Engineer: The target is phosphoribosyl-AMP cyclohydrolase: MDLKFDEKGLVTAVVTDSRTAELLMVAHMNAEAYAKTLETRETHFWSRSRQELWHKGATSGNTMKVVEVHVDCDKDAVWLKVEPAGPACHTGARTCFFTQVG

The starting nanobody, numbered sequentially along its chain, is: EVQLVESGGGVVQPGGSLRLSCAASGFTLSKYINYWYRQAAGIERELIASILTSGMILYVDSVKGRFTISRDNSENTMYLQMNSLRAEDTGLYYCTASRVLSSSGAFGKYERYWGQGTLVTVSS

Folding the sequences together gives this model.
């Protein structure tokens, strides 16, 4: 299924742990990042700040093996169910969602 | 020597068709993800179609249903059939081949080759 990229060529990617359903991170993908994610079954994103592809965990070894890929009904978001090899957040935390405000 | 050469660009009227070719030499095209990009004047290059090594095909919404990407492995050549062309399809069309370099400890390394582009002009 093909995606509807926004005017900047991006879709939102939501990443959850395939076993626990825990939300791990949210990032962006351009068309190339999406293609490479499907090709390798490892997560690839587009960094808006660095303007480059980002192979999540390639340096640290904390890659995420993609188990399932889902597209939302509007085709503008992707849900990745993954098996993380280690912490999902660059801070070392299991998820990037470690601060509760409510 | 690694080379990608696009051909088949030209001038066509709206509603017309063109078939672009991308011939690869010095490497096996089917071992890489293959892409078509296009670039209109003053705009950043955009990826419009992909063939994965598995043969899975992806399109962006703006070309889906009008463009068809394909690959002939025996000729080491990729194609883009463009139908129902519109003025906004005008631009330079580039083929690329890319793969993720898989090695322990290697950060985000990508191998990528580009062609020089072939011009498509859609005008009445």

Analyst: All structures and outcomes here are computed predictions, and none is experimentally confirmed.

Engineer: Would V to L at position 100 be a step backward for this binder?

Analyst: No, a predicted step forward, and it carries over. In CDR3, V100 rests against target K36, T40 and H44, while leucine keeps T40 and reaches H55. That reach may outweigh losses elsewhere, including the hydrogen bonds from binder Y35 and S98 to target K36.

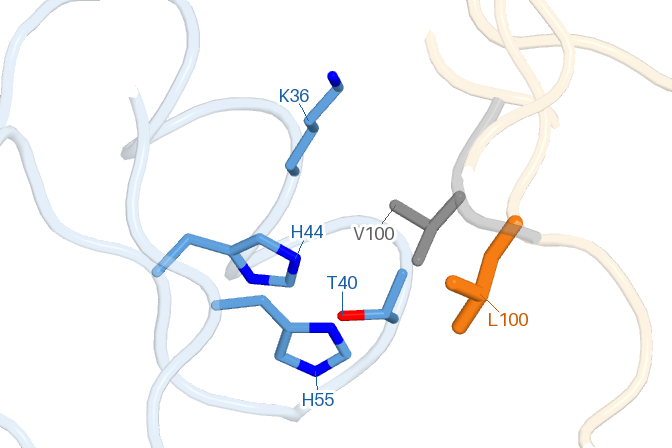
V to L at position 100, with the old side chain gray, the new one orange, and target K36, T40, H44 and H55 blue. Dashes in these pictures mark polar contacts in a single prediction; the text goes by what most predictions agree on, which may be fewer bonds.

Engineer: What happens to binding with T to Y at position 53?

Analyst: Predicted binding drops sharply. In CDR2, T53 nestles against target E39 and hydrogen bonds to it through both backbone and side chain. The mutant has no reliable placement, perhaps because a large ring cannot fit that close arrangement.

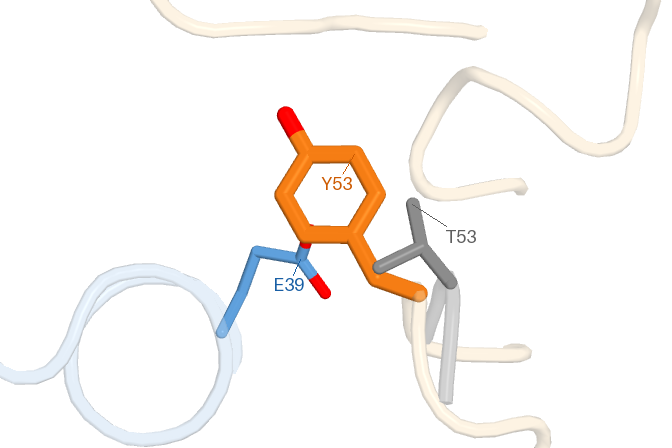
T to Y at position 53, overlaid on the earlier pose beside target E39.

Engineer: After I to A at position 33, L to F at position 52 and G to M at position 108, how well does it bind?

Analyst: Far less well than the best design so far, by prediction. Binder I33 contacts target K36 and E39, binder L52 covers target A35, L38 and E39, and binder G108 grazes target H55 and A58. The mutant's position is uncertain, and these effects cannot be separated.

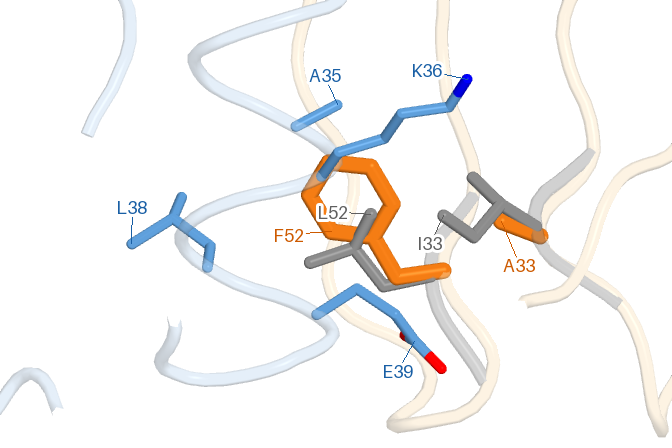
L to F at position 52 and I to A at position 33, overlaid on the earlier pose near target A35, K36, L38 and E39.

Engineer: Does the binder attach better after L to R at position 52 and Y to N at position 59?

Analyst: No, it is predicted to attach far less well, with no dependable arrangement. Arginine may be too long and charged for leucine's largely nonpolar seat on the target helix. Binder Y59 bonds to target D2 through its backbone, which asparagine could in principle also do.

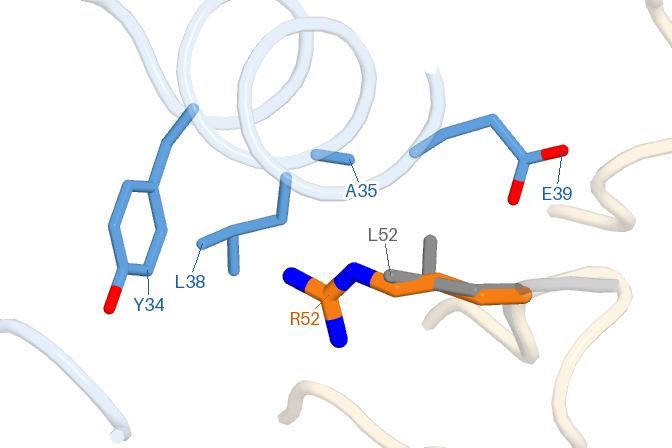
L to R at position 52, overlaid on the earlier pose near target Y34, A35, L38 and E39.

Engineer: With L to F at position 52 alone, would the binder hold on more firmly?

Analyst: No, far less firmly in the prediction. Leucine's fit against target A35, L38 and E39 gives way to an uncertain complex. Phenylalanine is also hydrophobic, so size and shape probably matter here.

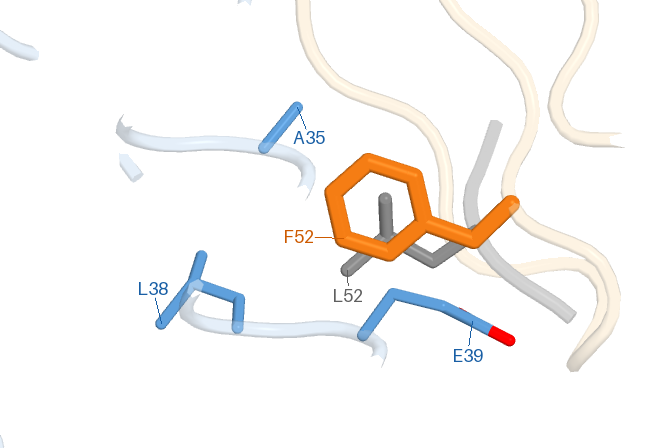
L to F at position 52, with target A35, L38 and E39.

Engineer: What's the binding outcome of T to S at position 53, L to Y at position 58 and Y to F at position 110?

Analyst: A large predicted reduction, without a trustworthy structure. Binder T53 loses a methyl beside target E39, and binder Y110, which hydrogen bonds to target H44, loses its hydroxyl. Binder L58, against target M1, Y34, A35 and L38, grows bulkier. Any of these could contribute.

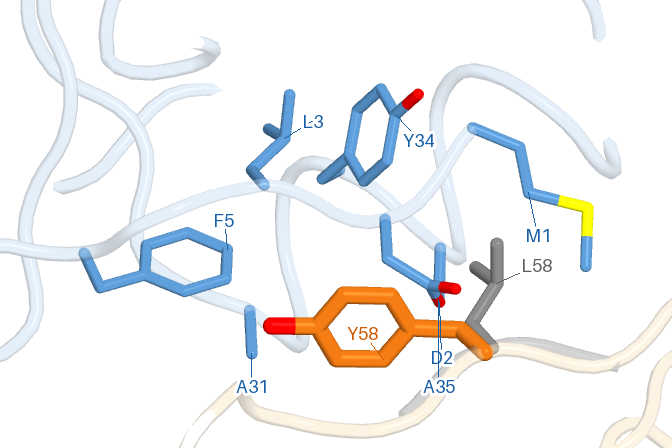
L to Y at position 58, overlaid on the earlier pose near target M1, F5, A31, Y34 and A35.

Engineer: Would I to Y at position 33, L to N at position 52 and S to Y at position 98 be a step backward?

Analyst: Yes, predicted binding worsens greatly, and the new contacts are unclear. Binder I33 and, marginally, S98 touch target K36, so two tyrosines may crowd it. Asparagine probably also sacrifices leucine's hydrophobic contact with the target helix.

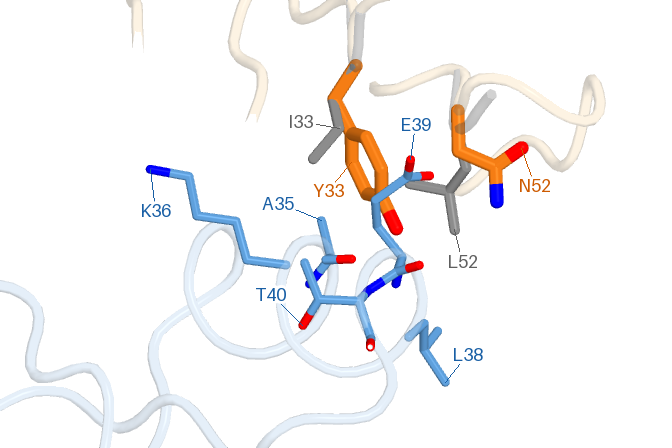
I to Y at position 33 and L to N at position 52, overlaid on the earlier pose near target A35, K36, L38 and E39.

Engineer: Suppose we introduce S to D at position 98 and S to P at position 104. What happens?

Analyst: Predicted binding increases, and both changes stay. In CDR3, S98 only brushes target K36, whereas aspartate forms a salt bridge with it. That plausibly outweighs repulsion from target E32 and binder Y35's lost packing there. Position 104 makes no steady contact either way, though proline could help by stiffening the loop.

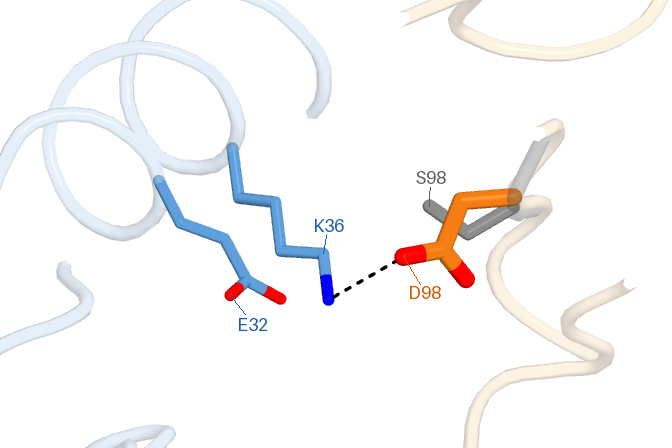
S to D at position 98, with target E32 and K36.

Engineer: How well does it bind after Y to R at position 59, F to W at position 107 and Y to H at position 110?

Analyst: Much less well, the prediction says. Arginine gains a salt bridge to target D2, but binder K64 loses its own. Tryptophan extends contact from target A58 to G57, G61 and T63. Histidine keeps target K36 but loses the packing and hydrogen bond with H44. The losses apparently dominate.

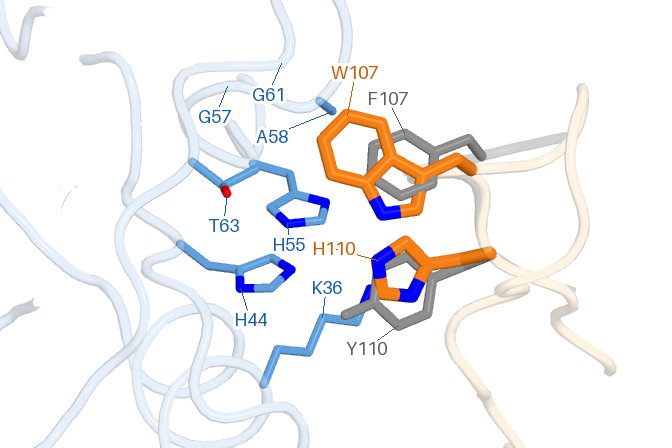
F to W at position 107 and Y to H at position 110, with target K36, H44, G57, A58, G61 and T63.

Engineer: Does it attach better after I to L at position 33, L to E at position 100 and Y to W at position 110?

Analyst: No, predicted attachment is about as before, so these are not kept. Leucine adds target K36 to the E39 contact, and glutamate trades packing on target T40 and H55 for a hydrogen bond to H55. Tryptophan retains tyrosine's contacts, including the bond to target H44, and adds T40. Binder Y35 gains packing while binder Y37 loses its bond to target E32, so the effects may cancel.

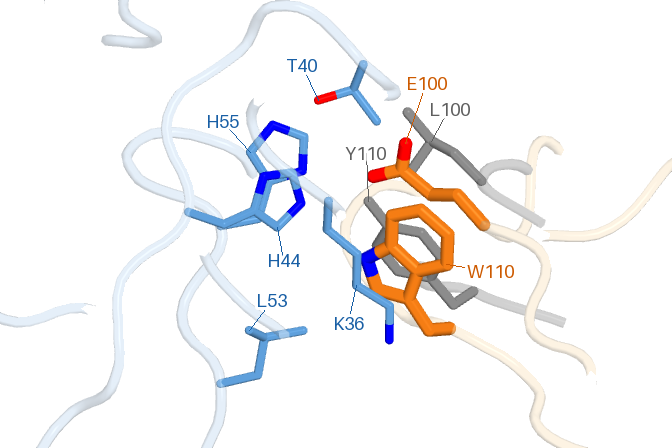
Y to W at position 110 and L to E at position 100, with target K36, T40, H44, L53 and H55.

Engineer: Would it hold more firmly with S to M at position 50, L to W at position 52 and Y to F at position 59?

Analyst: No, the predicted hold is far weaker, with no settled orientation. Binder S50 skims target A35, which binder L52 also contacts, so enlarging both probably crowds the helix. Phenylalanine could in principle keep the backbone bond to target D2.

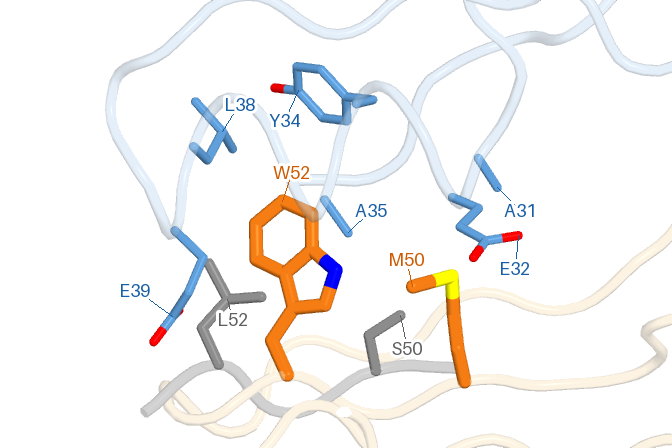
L to W at position 52 and S to M at position 50, with target A31, E32, Y34, A35, L38 and E39.

Engineer: What's the outcome of D to G at position 98?

Analyst: A large reduction in predicted binding, leaving no reliable complex. Glycine cannot form the salt bridge to target K36, but serine lacks it too and is tolerated. Added flexibility in CDR3 may therefore contribute.

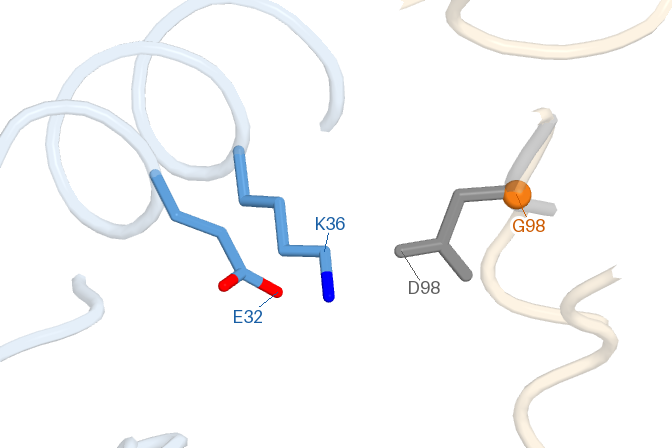
D to G at position 98, overlaid on the earlier pose near target E32 and K36.

Engineer: Would Y to K at position 35 set the binder back?

Analyst: Yes, predicted binding worsens greatly, and the mutant cannot be placed with confidence. Y35 in CDR1 now only grazes target E32, A35 and K36, so its contacts explain little. The new lysine might repel target K36.

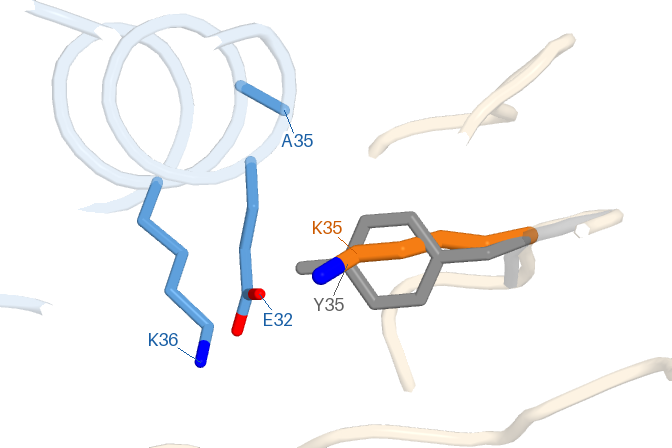
Y to K at position 35, overlaid on the earlier pose near target E32, A35 and K36.

Engineer: What happens if we introduce L to W at position 58?

Analyst: Predicted binding decreases. This CDR2 leucine lies against target Y34, A35 and L38, while tryptophan meets F5 and A31 instead. Binder Y59 loses its backbone bond to target D2, and binder K64 its packing there, suggesting that the ring displaces its neighbours.

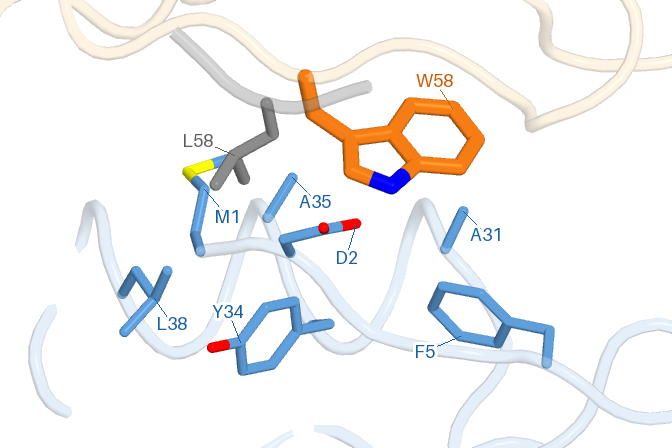
L to W at position 58, with target D2, F5, A31, Y34, A35 and L38.

Engineer: After T to S at position 53 and D to S at position 98, how well does it bind?

Analyst: It is expected to bind less well. Binder S53 keeps both hydrogen bonds to target E39 but loses threonine's packing, and binder S98 gives up the salt bridge to target K36. Either loss could matter.

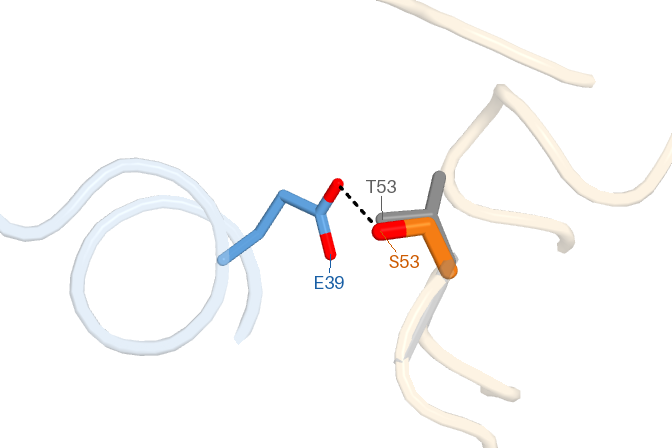
T to S at position 53, with target E39.

Engineer: Does it attach better after M to E at position 56, S to T at position 102 and F to Y at position 107?

Analyst: Yes, it is predicted to attach better, and all three stay. In CDR2, M56 hardly reaches target L38, whereas glutamate hydrogen bonds to the backbone of target M1. In CDR3, tyrosine replaces packing on target A58 with a hydrogen bond to E42. Position 102 has no steady contact before or after. The new bonds may explain the gain, though neither is isolated.

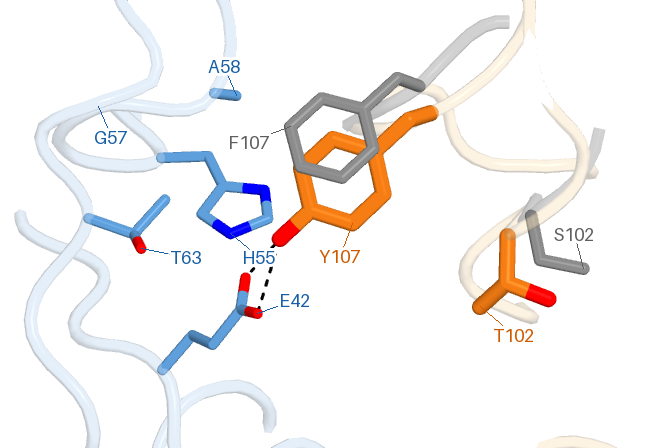
F to Y at position 107 and S to T at position 102, with target E42, H55, G57, A58 and T63.

Engineer: Which design is best overall?

Analyst: This latest one, with L100, D98, P104, E56, T102 and Y107, is predicted to bind far better than the start: EVQLVESGGGVVQPGGSLRLSCAASGFTLSKYINYWYRQAAGIERELIASILTSGEILYVDSVKGRFTISRDNSENTMYLQMNSLRAEDTGLYYCTADRLLTSPGAYGKYERYWGQGTLVTVSS

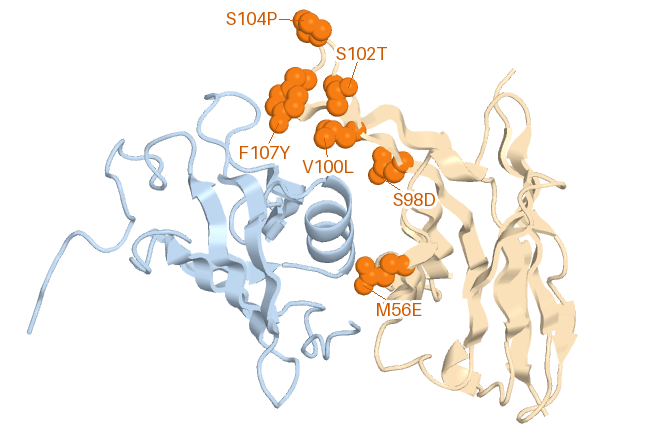
The whole final complex, with the target pale blue, the binder pale orange and side chains that differ from the start as orange spheres.

Engineer: What does this target want from a binder?

Analyst: The predictions favor a close fit along the target helix from A31 to T40. That means binder leucines at 52 and 58 for its nonpolar face, threonine at 53 for target E39, and aspartate at 98 for target K36. Around that core, they favor leucine at 100, a large hydrogen-bonding aromatic at 110 facing target H44, and possibly hydrogen-bonding side chains at 56 and 107. They disfavor bulky rings at binder positions 52, 53 and 58, lysine at 35 and glycine at 98.